# Recognition of a DUF3768 protein by a minibinder

The target was a DUF3768 domain-containing protein from Hyphomicrobiales, possibly a single domain of it. Its site spanned several helices, a set of strands, and loops rich in acidic residues and tyrosines.

Target sequence: MHNCFSWYYWKLAIMTLDPSEIKKTASIRALNDVLRTQGIGGQVIVVGGLAQMEDDGFRQKVVTAVRKQKIVTGDKDDPYSEHDFGQVVVDGQKFLWKIDYYDLDYKYASEAPENAKITQRVLSIMFASDY

Starting minibinder, 83 residues: MEKPVLHVLAPSNSPLAKAARRIARALGLELKIPPDADGGRYRRLSEEELAELAEEHGRGLGDVIVLEPDADVDELIAALARR

Backbone model:
């Protein structure tokens, strides 16, 4: 009996929104948006075949598309709307971008990505085929 | 006494990993999500690899919950309920 109520409470908290988790998620989203749109608060890198292209103009076109992307709330691939993963299409080709939250030693993911003091943020941009 | 370790073998950007972070915080579990390697290619672990992981975390096998790449949130909750 107690396990059934606990299970419903936990599912509700992780799926619909513990108020504490909502606030933390909003902080994560803000930090990620600033990094993506302004390059502040972490590293921005281009990886894989995109990094190796000789055409710098095309590479910059892709980076600009990521910077300017409007992100929709409720995406099934980002159910918490952390704004940490997405894709863009440039000249008919798909590119992916993602923000990873590392601990300060880069050993594991940060346990508290809302806390920039203990989190190393890295935005990576790549051809979808390199993911 | 010692809190279980929730070890997640899925990309940190995945819905599973994001759910696991929130569950671990709500239950006071120790969360371990290894860094992605070139697109998060995670795989099932062998029995030997699971034993090595438990030793790395300083726990017995029963105190390390491993979420493999095809796990879902309902399976995570069910595993926690069995404790």
């Amino acid at each position: 009996m107690h396990n059934c109520f606990s299970w419903y409470y936990w599912k509700l908290a992780i799926m619909t929104l513990d108020p504490s988790e909502i606030k933390k998620t909003a902080s994560i989203r803000a930090l990620n948006d600033v990094l993506r749109t302004q390059g502040i608060g972490g590293q921005v890198i281009v990886v894989g075949g995109l990094a190796q292209m000789e055409d710098d103009g095309f590479r910059q076109k892709v980076v600009t598309a990521v910077r300017k992307q409007k992100i929709v709330t409720g995406d099934k691939d980002d159910p918490y709307s952390e704004h940490d993963f997405g894709q863009v299409v440039v000249d008919g080709q798909k590119f992916l971008w993602k923000i990873d939250y590392y601990d300060l030693d880069y050993k594991y993911a940060s346990e508290a990505p809302e806390n920039a003091k203990i989190t190393q943020r890295v935005l990576s941009i790549m051809f979808a085929s390199d993911y | 006494m010692e809190k279980p370790v929730l070890h997640v073998l899925a990309p940190s950007n995945s819905p599973l990993a994001k759910a696991a972070r929130r569950i671990a915080r709500a239950l006071g579990l120790e969360l371990k999500i290894p860094p992605d390697a070139d697109g998060g290619r995670y795989r099932r672990l062998s029995e030997e690899e699971l034993a090595e992981l438990a030793e790395e975390h300083g726990r017995g096998l029963g105190d390390v919950i491993v979420l493999e790449p095809d796990a879902d949130v309902d399976e995570l909750i069910a595993a926690l309920a069995r404790r």

All structures and binding outcomes described here were predicted by computation, and none came from an experiment. At each step a script made several changes to the reference, meaning the best design so far. Changes always refer to binder residues.

## The first helix and its neighbours

Step 1, R25K/D74N, made the design far less likely to bind, by the model. In the binder's first helix, R25 had formed salt bridges with target E21 and E114 and a hydrogen bond to the backbone of target E111. In the third helix, D74 had paired with target K11. The variant could not be placed reliably on the target. Lysine keeps the charge but lacks arginine's broad hydrogen-bonding group, and asparagine is neutral, so either change may have mattered.

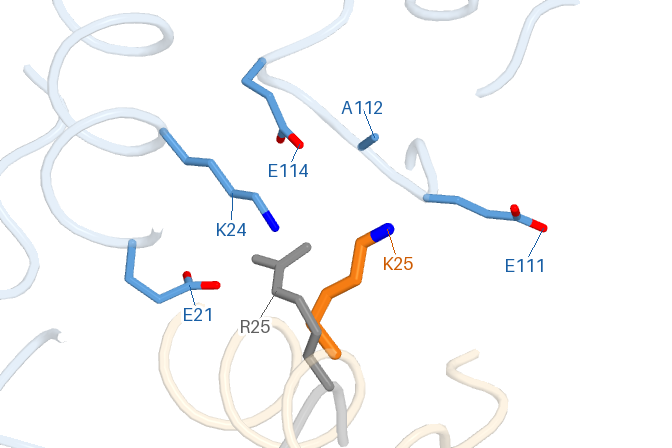
R25K near target E21, E111 and E114, with the old side chain gray, the new one orange and target residues blue. Here and below, any dashes link polar atoms that lie close in one sampled model; some don't hold up in repeat predictions, and the text doesn't count them.

Step 2, R25D/L31R/H57I, was predicted to be strongly deleterious. Again no dependable binding mode emerged. Binder L31, in a loop, and H57, in the second helix, had only grazed the target. Suspicion therefore fell on D25, which would put a negative charge beside two target glutamates.

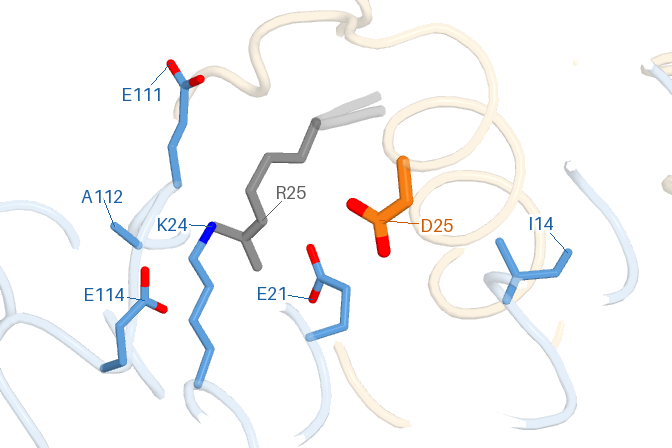
R25D near target E21, K24 and E114, with the variant laid onto the earlier design's pose.

In step 3, L27Q/L31F underperformed in silico. Binder L27, in the first helix, had rested against target W10; glutamine kept that contact and added a hydrogen bond to target Y9. F31 merely brushed target residues 109 to 111. Elsewhere, binder N13 lost its hydrogen bonds to target D84 and I99. Those losses, or the cost of a polar group among aromatic rings, may have outweighed the gains.

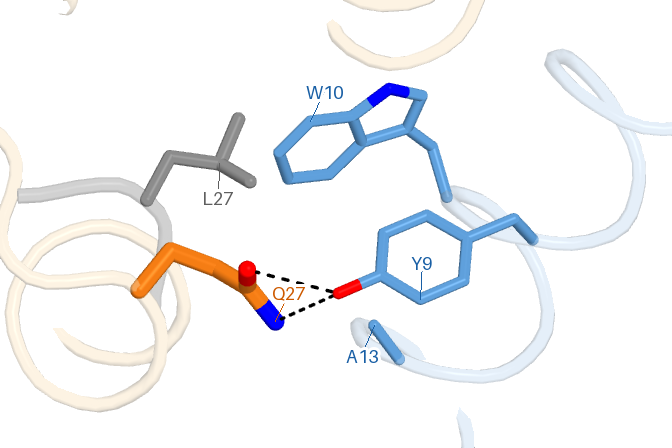
L27Q beside target Y9, W10 and A13.

Step 4 introduced R22D/K32Q/I33R, which was predicted to be very harmful. Binder R22, in the first helix, had made a salt bridge with target E82 and a hydrogen bond to target T25. Loop residues K32 and I33 had lain against target Y108 and A109, respectively. The variant gave no trustworthy complex. Charge reversal beside target E82 was a plausible cause, though it was not tested alone.

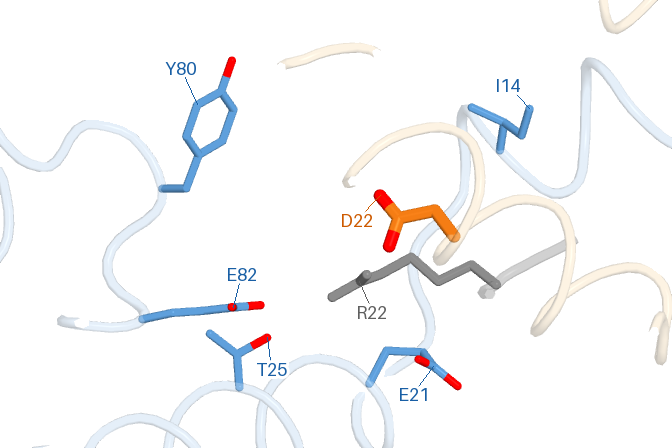
R22D among target E21, T25, Y80 and E82.

## The loops facing the target's strands

In step 5, S12T/D38P/E68Q outperformed the starting design in silico and became the reference. All three changes lay in loops. T12 preserved serine's hydrogen bond to target D100, while positions 38 and 68 made no lasting contact before or after. Binder P15 and E56 lost contacts with target P79 and Y108, respectively. The contacts did not explain the gain, although threonine and proline may have stiffened their loops.

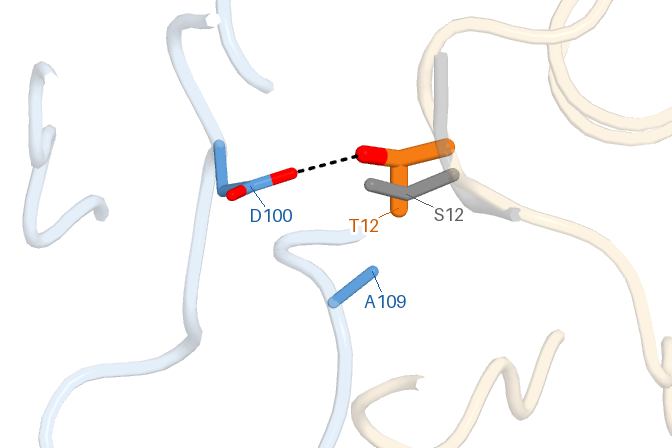
S12T beside target D100 and A109.

Step 6, M1R/D36V/G39T, was predicted to be beneficial and was carried forward. Position 1 stayed out of the interface. V36 gave up aspartate's salt bridge with target K98 and only skimmed target Y102, while T39 settled against target D130. Binder P38 now met target V47 and S124 and hydrogen-bonded through its backbone to target K98. A better-seated loop may have compensated for the salt bridge and for the bonds that binder N13 lost to target D84.

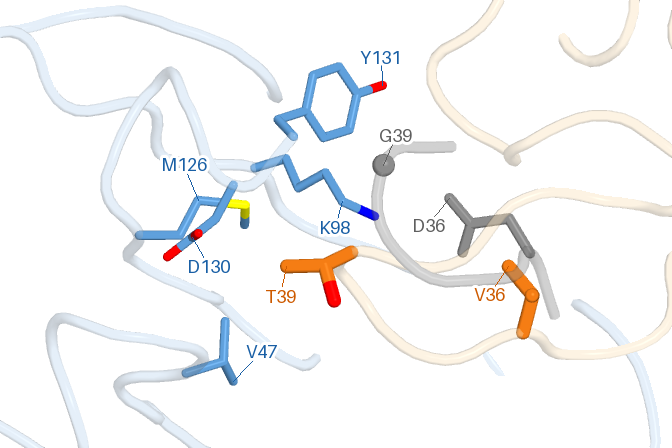
G39T and D36V with target V47, K98, M126, D130 and Y131.

With I33W/R41M, step 7 underperformed by a wide margin in silico. W33 still touched target A109 but lacked isoleucine's backbone hydrogen bond to it, and M41 lost the loop arginine's bond to the backbone of target Y131. The binder shifted, separating its T12, R21 and R25 from target D100, E82 and E114, respectively. The bulky indole may have pushed the loop out of register.

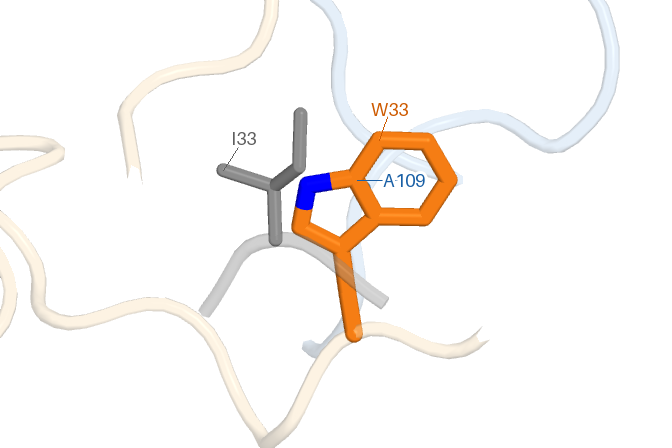
I33W beside target A109.

Step 8, H7Y/R41E, left the design less likely to bind, by the model. Position 7, in the binder's first strand, made only glancing contact with target Y108 as either residue. E41 lost the bond to target Y131, and binder R25 no longer leaned on target K24. An acid may be unwelcome near target D130 and the end of that chain, but the two changes were not separated.

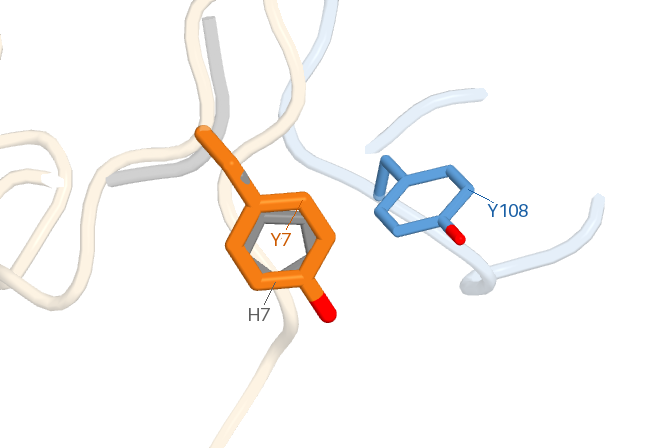
H7Y beside target Y108.

The changes in step 9, R25N/T39W/A81L, were predicted to be harmful. The short, neutral N25 offered a hydrogen bond to target E21 in place of salt bridges to both E21 and E114. Position 39 moved from target D130 to V47, and position 81, in the third helix, from target F5 and Y8 to W7. Binder N13 regained its bonds to target D84, apparently too little to offset these exchanges.

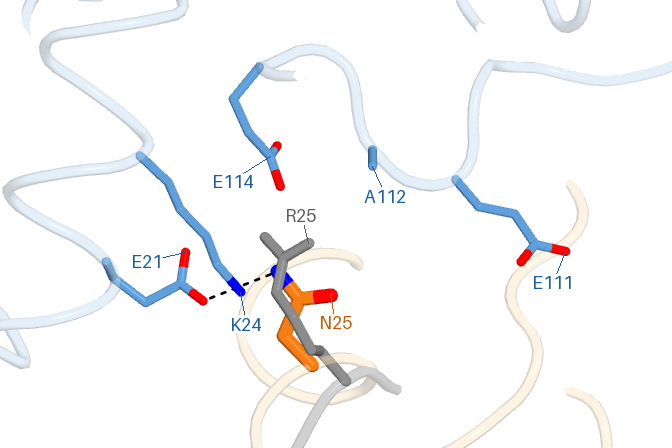
R25N near target E21, K24 and E114.

Step 10 combined P35A/P38S/T39V and underperformed the reference in silico. A35 retained proline's contacts with target Y102 and K107 and added a backbone hydrogen bond to the latter. S38 kept the bond to target K98 but left target V47 and S124 for D100 and Y102, while V39 lost contact with target D130. The new polar bonds may not have repaid the lost packing.

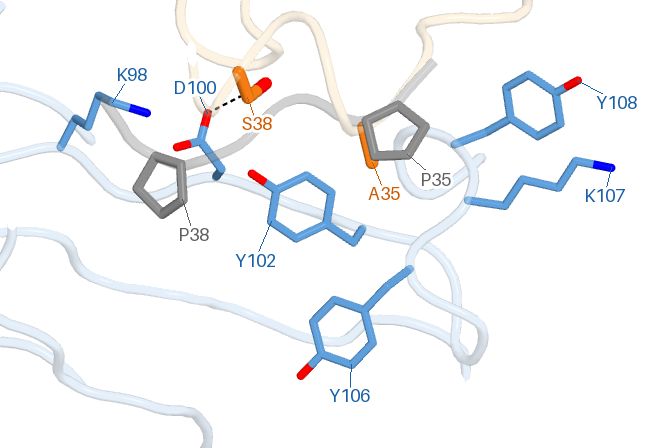
P38S and P35A near target K98, D100, Y102 and K107, with the old binder laid onto the new pose.

For step 11, N13W/T39Y/R41Y was predicted to be deleterious. Position 13, in a loop, left target D84 for F85 and Y131, and Y39 spread across target V47, G48, M126, D130 and Y131. However, Y41 made no stable contact, binder T12 lost its bond to target D100, and binder P38 left target S124. The large rings seemed to gain surface by disturbing existing interactions.

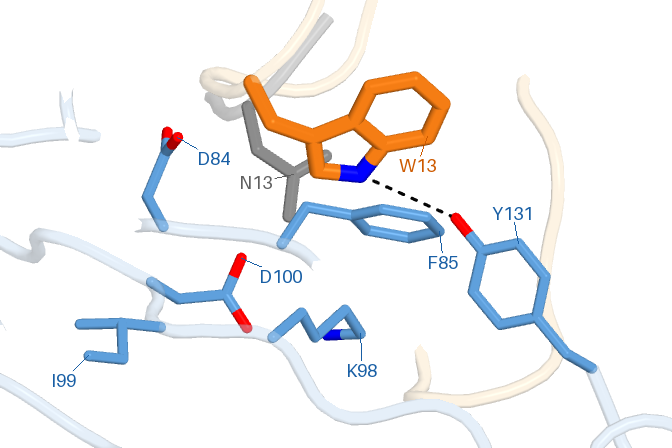
N13W among target D84, F85, K98 and Y131.

## The helical faces and adjoining loops

Step 12, R21G/A26I/I77N, gave a design less likely to bind, by the model. In the first helix, G21 lost arginine's salt bridge with target E82 and its contact with target P113, while position 26 moved from target M15 to A13. In the third helix, I77 had nestled among target F5, Y8 and Y9, whereas asparagine scarcely reached target W7 and W10. The binder shifted, perhaps because a charged anchor and a hydrophobic one were removed together.

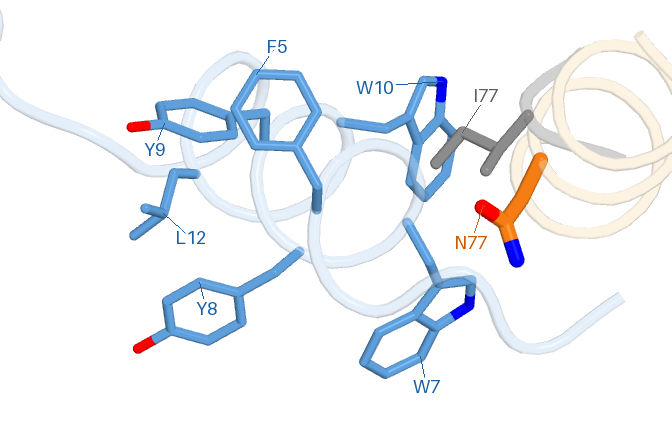
I77N near target F5, W7, Y8, Y9 and W10.

In step 13, P38F/L80V was predicted to be harmful. F38 reached target M126 but abandoned proline's contacts with target V47, S124 and K98. In the third helix, the shorter V80 lost leucine's contact with target Y8. Both positions stayed nonpolar, which suggested that shape and reach mattered as well as hydrophobicity.

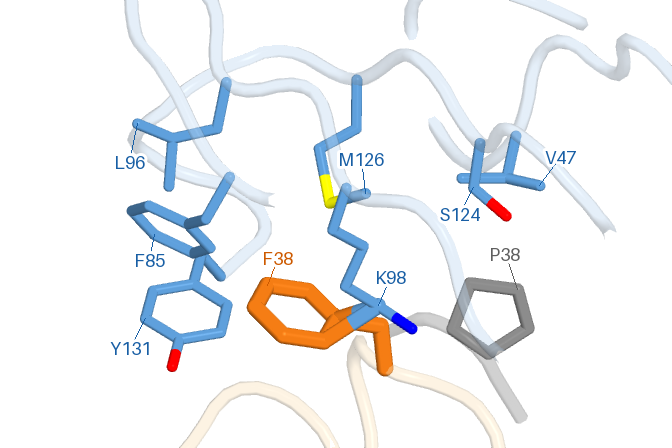
P38F among target V47, K98, S124 and M126.

Step 14, T12R/I23A, underperformed severely in silico. R12 lay against target D100, Y102 and A109, but lost threonine's hydrogen bond and formed no salt bridge, despite its complementary charge. In the first helix, A23 no longer reached target L12 and M15. Binder P35 also left target Y102. Crowding at position 12, lost hydrophobic contact at position 23, or both could account for the decline.

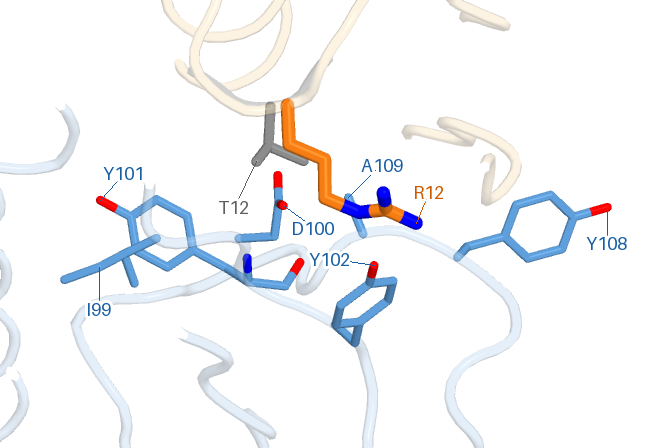
T12R near target D100, Y102 and A109.

Step 15 restored three starting residues through R1M/T12S/T39G and was predicted to be highly deleterious. Position 1 remained free of the target, and S12 still bonded to target D100. G39 only grazed target D130 and Y131, and binder P38 lost its backbone bond to target K98. Glycine may have loosened the loop, but these modest differences did not fully explain so large an effect.

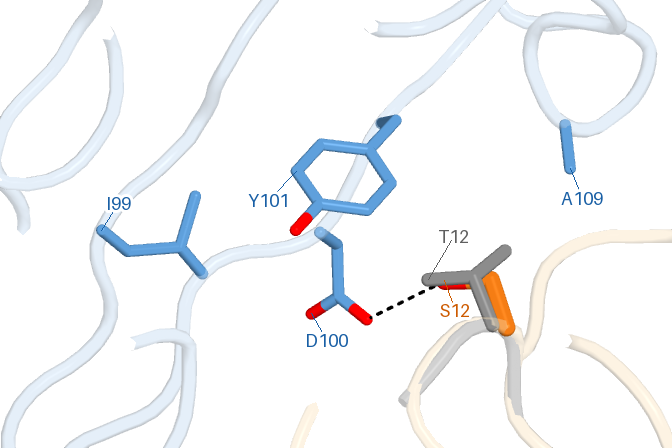
T12S beside target I99, D100, Y101 and A109.

After K18H/R25N/R41L in step 16, the design was much less likely to bind, by the model. In the first helix, H18 replaced lysine's salt bridge to target D84 with a hydrogen bond, and N25 hardly reached target E21. L41 lost the bond to target Y131, while binder R22 and P38 lost theirs to target T25 and K98. Removing three positive charges probably weakened the match with this acidic surface.

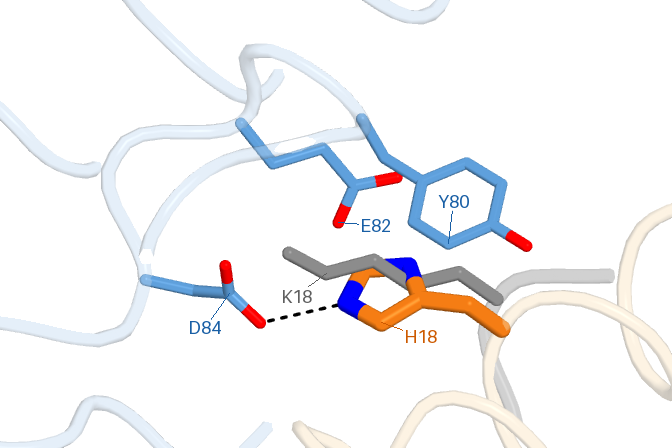
K18H beside target Y80, E82 and D84.

Step 17, P35A/L53V, was predicted to be helpful and became the reference. A35 kept the contacts with target Y102 and K107, reached target Y108, and again formed a backbone hydrogen bond with K107. Binder V36 and L80 gained backbone bonds to target Y102 and Y8, although binder P34 and T39 lost contacts with target Y108 and D130. Position 53, in the second helix, stayed outside the interface.

Unlike proline, alanine has a backbone NH to donate, which offered a likely explanation, though a contribution from V53 could not be excluded. The same bond had appeared in step 10, where the changes at positions 38 and 39 may have masked its value.

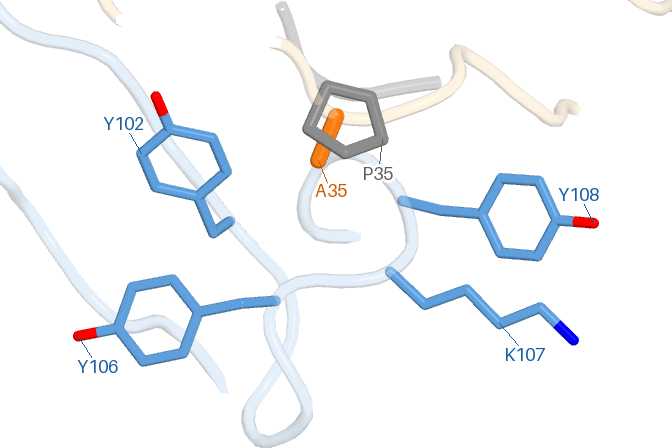
P35A beside target Y102, Y106, K107 and Y108.

## The interface as a whole

The best design came from step 17 and carried M1R/S12T/P35A/D36V/D38P/G39T/L53V/E68Q, accumulated in steps 5, 6 and 17. It far outperformed the starting design in silico, and its interface was predicted with confidence.

Final sequence: REKPVLHVLAPTNSPLAKAARRIARALGLELKIPAVAPTGRYRRLSEEELAEVAEEHGRGLGDVIVLQPDADVDELIAALARR

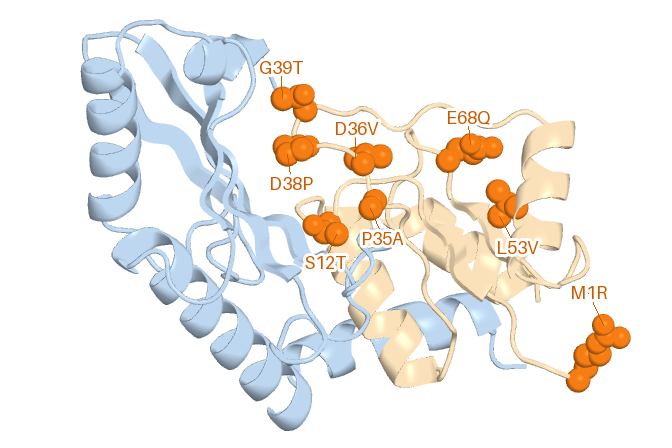
The final complex, with the target pale blue, the binder pale orange and side chains that differ from the start as orange spheres.

The predictions favored a first helix bearing long, positive side chains: K18 for target D78 and D84, R21 and R22 for target E82, and R25 for target E21 and E114. They also favored nonpolar residues against the target's N-terminal helical region, with I23 on target L12, I77 among target F5, Y8 and Y9, and L80 on target Y8.

In the loops, the preferred pattern was mostly compact side chains and well-placed hydrogen bonds. T12 bonded to target D100, I33 and A35 paired with the backbone of target A109 and K107, and P38 sat against target V47 and S124, with threonine beside it at position 39. R41 supplied a longer reach to target Y131.

Because changes always came in groups, these assignments remained inferences. Taken together, the predictions argued against removing or reversing the positive charges, against shrinking the hydrophobic anchors or making them polar, and against bulky replacements at binder positions 12, 13, 33, 38 and 39, even where these added contacts.